Interviewer: What chemical problem does this site pose?

Designer: The target, ribosome-binding factor A from Rickettsia rickettsii, mixes greasy side chains with charged and polar ones across helices, strands and loops. Our nanobody must cover the former without stranding the latter. Every structure and binding verdict here comes from computation, not measurement.

Interviewer: The target is: MKKLTKTHSHRQQKLASIINEALIEILRRGKMLDSRLFDCPLTITKVIVTTDLKIANCYFLPFNTKLTIDEIMDALNNSKNAIRNFITNKIHMKFSPDIRFHYDHGFDNAIKVAHLLKDL

The starting nanobody, numbered sequentially rather than by an antibody scheme, is: QVQLVESGGGLVQAGGSLRLSCTASGRTSSLFPVAWFRQAPGKERDRVSAIDLIGRARWYHDSVKGRFTISRDNAKNTVYLQMNSLKPEDTAVYYCAASKTYEQPSESDYDYWGQGTQVTVSS

Predicted starting complex, target first:
């Protein structure tokens, strides 16, 4: 069985790391985005880039907001072009990946279970 | 079951710096969003800064942006507030608080509170 080349895996990991840091930065600034995201820097729990490097799946939890998940998703969708343009300036590739946002259900569930167990 | 203890308060001259610490003890993990609040004499308690459970997302009240920095060390169960360029208006009792939730919490959304530490900024 051929080992997956380190170069391919390293490119995915490097790109994911760059995108993660760029997301944190643009969300901290907030003013280039939908106004609902002002002062609403989300928790980015992970970024997973597909093997072809064309899609970055970005997982989040709410932070510092009373918005519902649906409202956050709508605000992120309204901000997609600004976010992609900002990320494009941070990467050194001919094409930037499509940025897709997901609520991190798995992480949220793990935290809720951990809190319940400690309250017993 | 979670106890928060603040430290690092004191008297400092305007323009000076202080570093507050908030250490969690008890049986719980430190995977909580944490905020610093302050209450000046005769005023309501206001939220100053907040940090997410992983130490990456941070929020600052406009009155402290650029002067205060929140950070955390989850291995030590400790959250820090570095306060630089202090002003007499920063004089207050500072409280750390932790929440079980992720939304933008009002004061009532915080489940655990420290006893507070006094910060006094003289001219």

We begin with valine in place of the binder's Ile54, which rests on target Thr43, and proline in place of Glu103, which grazes target residues 64 to 66. Does this at least match the start?

Designer: No, it is predicted to fall far short. Pro103 meets target Phe63 and Asn64, but Val54 finds no steady partner, and binder Leu53 and Tyr102 leave target Ile111. Lost hydrophobic packing may outweigh the gains.

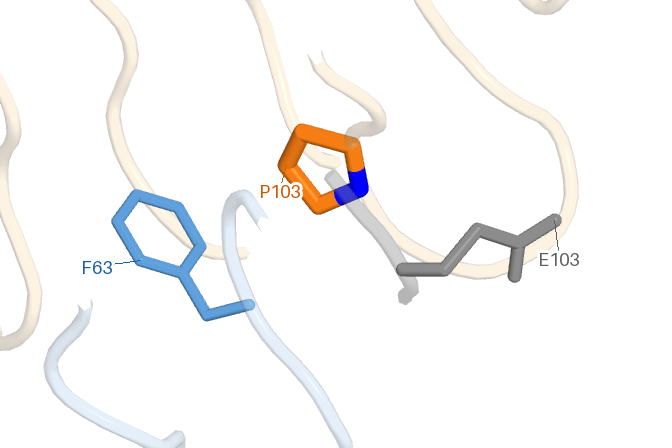
Proline in place of Glu103 near target Phe63, with old side chains gray, new ones orange and target residues blue. These views use one predicted model apiece and draw its polar contacts as dashes; the text goes by what most predictions agree on, which may be fewer bonds.

Interviewer: Next, glutamate in place of Arg27, which brushes target Lys118, and phenylalanine in place of Tyr102, which contacts target Leu61, Pro62, Asn64 and Ile111. Should I worry?

Designer: No, predicted binding is about unchanged, so we keep the start. Glu27 forms a salt bridge with Lys118. Phe102 loses the backbone hydrogen bond to Asn64 but keeps the packing and adds target Asp108, suggesting that the ring does much of the work.

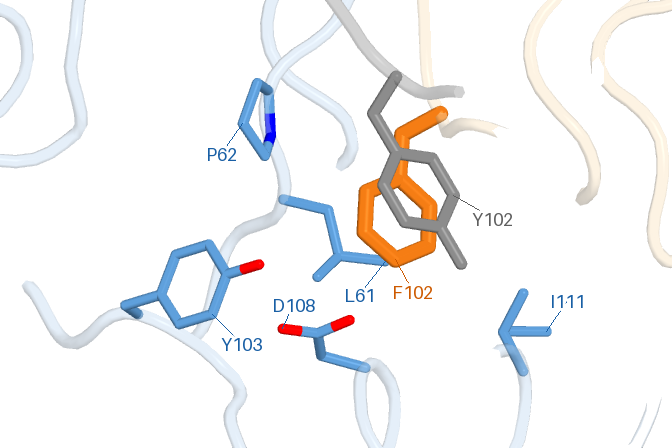
Phenylalanine in place of Tyr102, with target Leu61, Pro62 and Ile111.

Interviewer: Is binding impaired by glutamine in place of Arg58, which skims target Pro41 and Phe63, plus threonine in place of Ser106, which has no steady contact?

Designer: Not at all; the prediction improves, and this becomes the running best. Gln58 skims the same residues, Thr106 just reaches target Lys66, and binder Tyr102 leaves target Ile111. The contacts don't explain the gain.

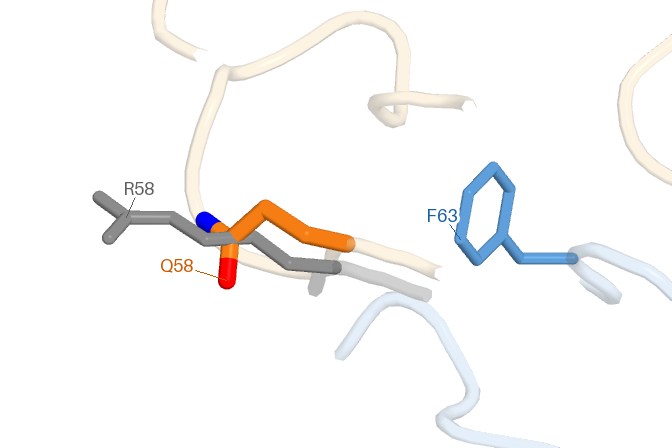
Glutamine in place of Arg58, beside target Phe63.

Interviewer: Now tyrosine in place of Arg56, which engages target Asn20, Glu21 and Ile24, and tryptophan in place of Glu103, whose backbone bonds to target Thr65. Say whether that raises binding.

Designer: It doesn't; modelled binding drops sharply. Trp103 lies against target Pro62, Ile69 and Tyr103, but Tyr56 makes only glancing contacts. Losing arginine's salt bridge to Glu21 plausibly contributes.

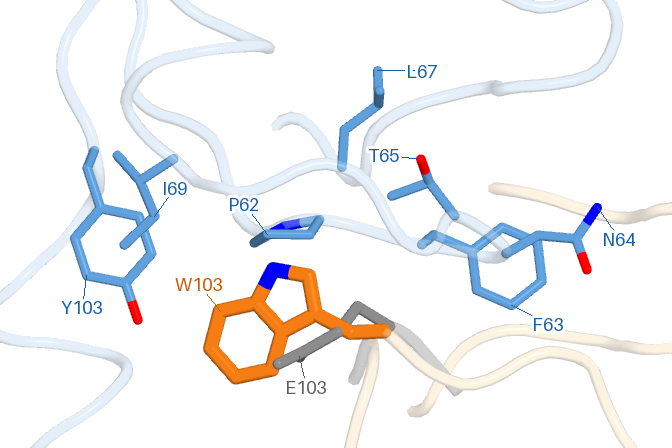
Tryptophan in place of Glu103, with target Pro62, Ile69 and Tyr103.

Interviewer: Take aspartate in place of Ala57, which sits against target Pro41 and Phe63, and histidine in place of Tyr102, now touching target Leu61, Pro62 and Asp108. Does stronger binding result?

Designer: No, it is expected to weaken greatly, with no reliable bound arrangement. Both swaps bring polarity to greasy surfaces, so either could be responsible.

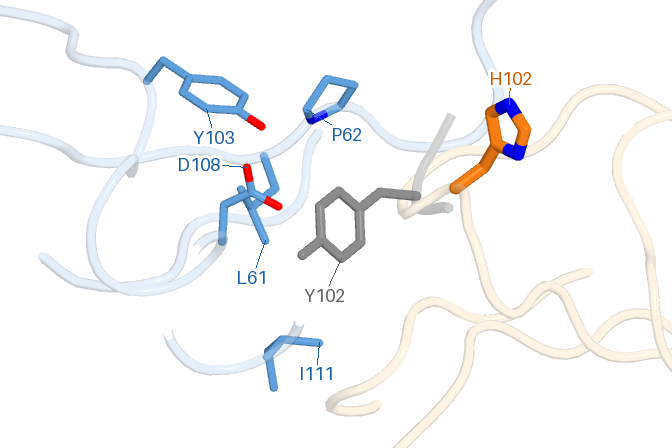
Histidine in place of Tyr102, overlaid near target Leu61, Pro62 and Asp108.

Interviewer: Then glutamine in place of Ser30, lightly touching target His115 and Lys118, and tyrosine in place of Trp59, which hydrogen-bonds to target Asp39 and leans on Asn64. What happens to affinity?

Designer: The computed affinity falls a long way. Gln30 has no lasting contact, Tyr59 keeps only Asn64, and binder Leu31 loses its backbone bond to His115. Those two missing hydrogen bonds may account for it.

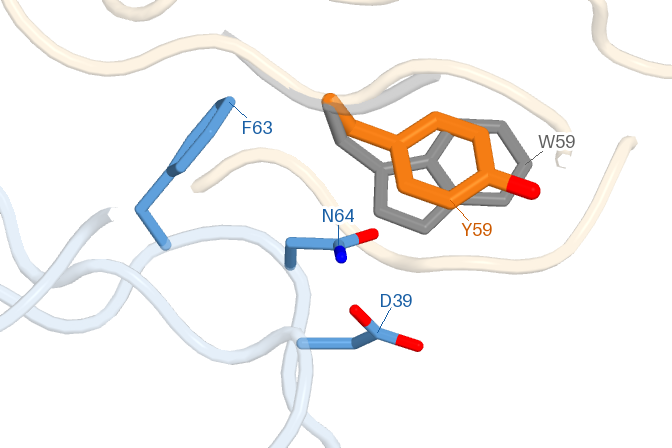
Tyrosine in place of Trp59, with target Asp39, Phe63 and Asn64.

Interviewer: Consider alanine in place of Arg56, the partner of target Glu21, and proline in place of Tyr102, which covers target Leu61 and Pro62. Does that measure up to the running best?

Designer: No, the prediction is far below it, and the complex has no trustworthy geometry. Removing a salt bridge and an aromatic ring together probably costs too much.

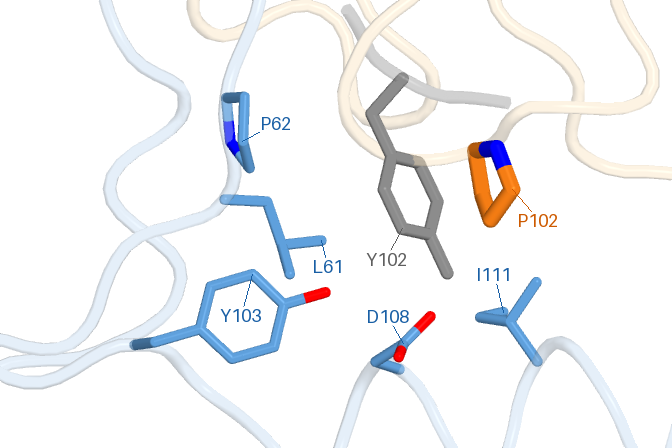
Proline in place of Tyr102, overlaid near target Leu61 and Pro62.

Interviewer: Next come leucine in place of Arg27, now contacting target Lys118 and Asp119, and threonine in place of Ile54, on target Thr43. Could they wreck binding?

Designer: Yes, it is predicted to worsen badly. Leu27 holds nothing steadily, Thr54 only grazes Thr43 and its neighbor, and binder Leu31 and Leu53 leave target Ile111. Valine at 54 also accompanied a drop, so isoleucine's bulk may matter.

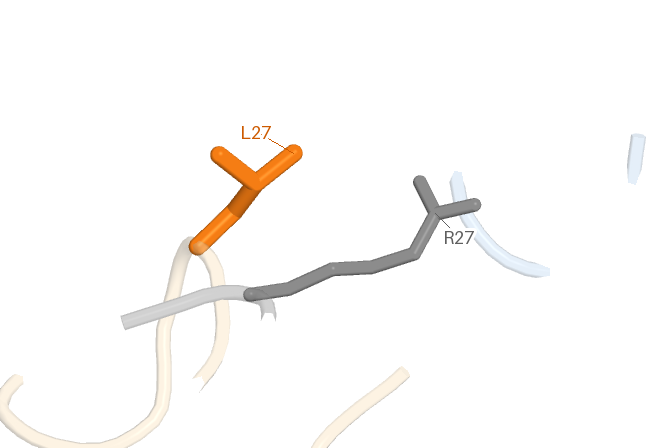
Leucine in place of Arg27, with no target residue close enough to draw.

Interviewer: Does binding suffer with arginine in place of Gly26, which has no steady partner, and threonine in place of Arg27, again giving up that arginine beside target Lys118 and Asp119?

Designer: No, modelled binding is enhanced, making this the running best. Both new residues merely brush Lys118, but binder Leu31 trades target Ile111 for Ala114 and Lys118. CDR1 may sit better against that helix, though neither swap can claim the credit alone.

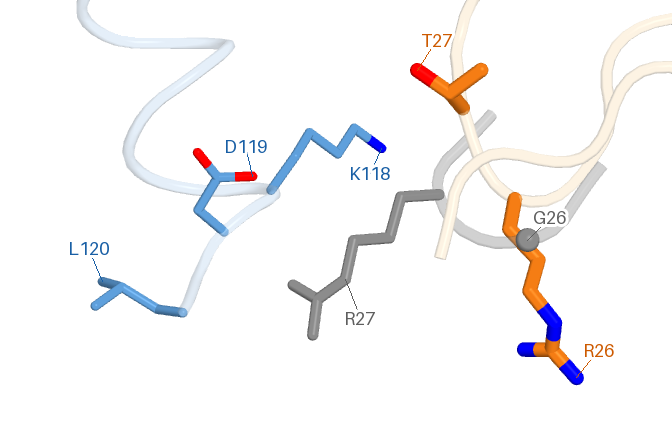
Arginine in place of Gly26 and threonine in place of Arg27, near target Lys118 and Asp119.

Interviewer: Try glycine in place of Arg56, still on target Glu21 and Ile24, and threonine in place of Gln58, at the edge of target Pro41 and Phe63. Does binding rise?

Designer: It doesn't; the prediction is much lower, with no convincing placement. Every replacement of Arg56 has come with a large loss, which suggests that its reach and positive charge matter.

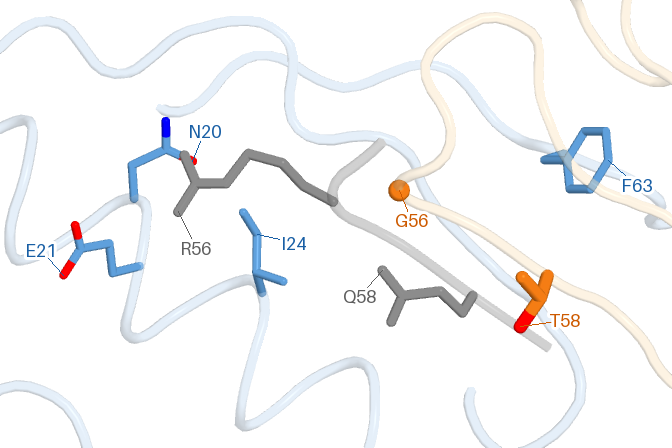
Glycine in place of Arg56 and threonine in place of Gln58, with target Glu21, Ile24 and Phe63.

Interviewer: What about leucine in place of Lys100, salt-bridged to target Asp119, with proline in place of Tyr102, which touches target Leu61, Pro62, Asn64 and Asp108? Is binding stronger?

Designer: No, much weaker binding is expected. Leu100 settles on target Ala114, His115 and Lys118, displacing binder Leu31 perhaps, since its contacts there vanish. Pro102 keeps some packing but neither hydrogen bond. The new contacts apparently cannot repay these losses and the missing Asp119 bridge.

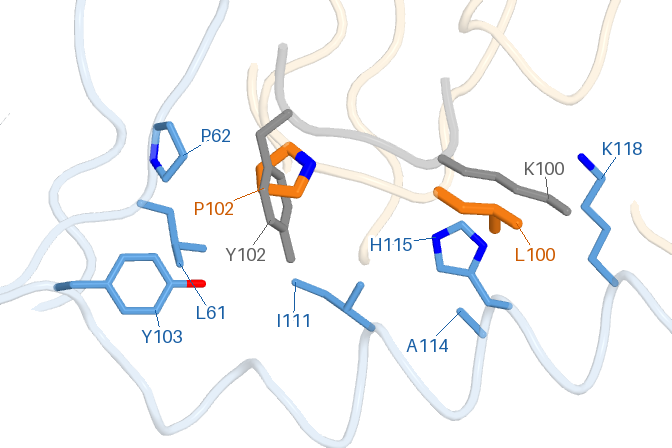
Leucine in place of Lys100 and proline in place of Tyr102, with target Leu61, Pro62, His115 and Lys118.

Interviewer: Tell me the effect of proline in place of Ile51, barely reaching target Phe63, and asparagine in place of Asp109, salt-bridged to target Lys66.

Designer: Predicted affinity drops steeply, and no dependable pose emerges. Proline may distort the strand leading into CDR2, while neutral asparagine cannot supply the charge that Lys66 pairs with.

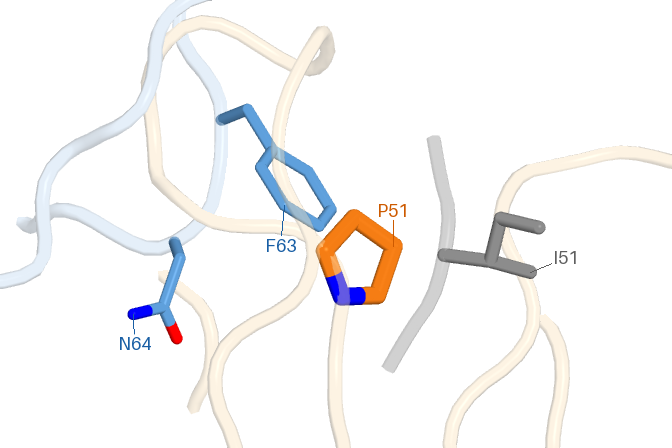
Proline in place of Ile51, overlaid near target Phe63 and Asn64.

Interviewer: Now glycine in place of Tyr102, on target Leu61 and Pro62, and lysine in place of Pro105, which lies along target Asn64, Thr65 and Lys66. Does this clear the bar?

Designer: No, it misses widely in the prediction. Lys105 keeps those contacts, but Gly102 hardly touches the target. Losing the ring, loosening CDR3 and adding positive charge beside Lys66 could each contribute.

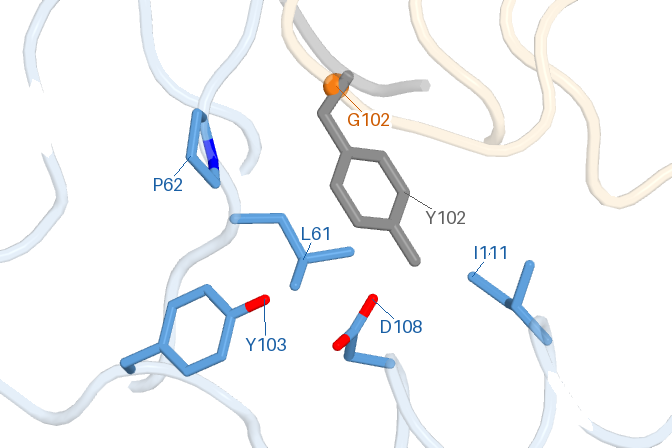
Glycine in place of Tyr102, with target Leu61, Pro62 and Asp108.

Interviewer: Should I be concerned about aspartate in place of Ile54, against target Thr43, and valine in place of Ala57, against target Pro41 and Phe63?

Designer: Yes, computed binding is far worse, without a credible docked structure. Aspartate removes hydrophobic packing, and valine may crowd a space that suits alanine.

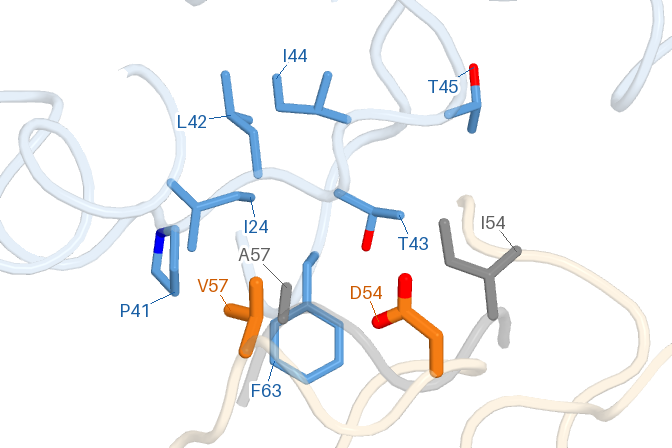
Aspartate in place of Ile54 and valine in place of Ala57, with target Pro41, Thr43 and Phe63.

Interviewer: Take phenylalanine in place of Leu31, which holds target Ala114, His115 and Lys118, and arginine in place of Tyr102, spanning target Leu61, Pro62, Asn64 and Asp108. Is binding impaired?

Designer: Yes, severely, according to the prediction. Phe31 only skims target Ile111 and His115, and Arg102 retains just Pro62. Both seem to fit less well despite their size.

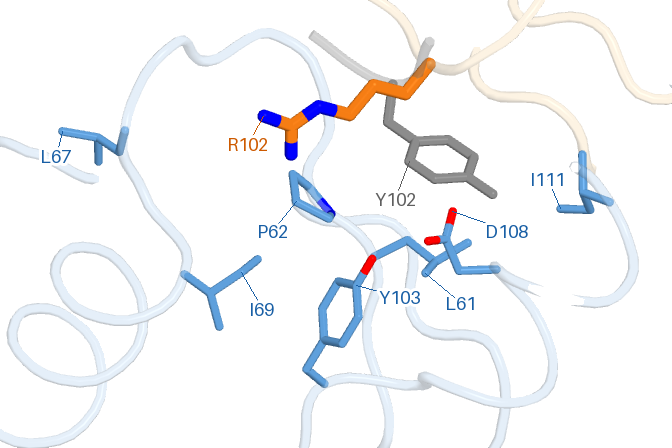
Arginine in place of Tyr102, with target Leu61, Pro62 and Asp108.

Interviewer: Which design comes out best?

Designer: The one from step nine, carrying Arg26, Thr27, Gln58 and Thr106. It is predicted to bind far better than the start, with a confidently modelled interface.

Its sequence is: QVQLVESGGGLVQAGGSLRLSCTASRTTSSLFPVAWFRQAPGKERDRVSAIDLIGRAQWYHDSVKGRFTISRDNAKNTVYLQMNSLKPEDTAVYYCAASKTYEQPTESDYDYWGQGTQVTVSS

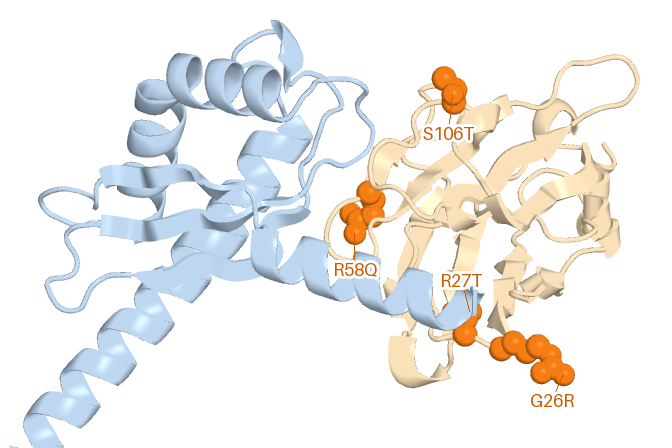
The final complex, with the target pale blue, the binder pale orange and changed side chains as orange spheres.

Interviewer: What does this target want from a binder?

Designer: Since the swaps came in pairs, individual preferences are inferences. The predictions favor an aromatic ring, tyrosine or possibly phenylalanine, at binder position 102 over target Leu61 and Pro62. They favor binder Ile54 on target Thr43, small Ala57 against Pro41 and Phe63, Trp59 beside Asp39, and Leu31 along the His115 helix. Charges pair up: binder Arg56 with target Glu21, Lys100 with Asp119, and Asp109 with Lys66.

The predicted gains come from the margins, at binder positions 26, 27, 58 and 106. The predictions argue against shrinking Ile54, enlarging Ala57, putting charge on the greasy patches or neutralizing those salt bridges.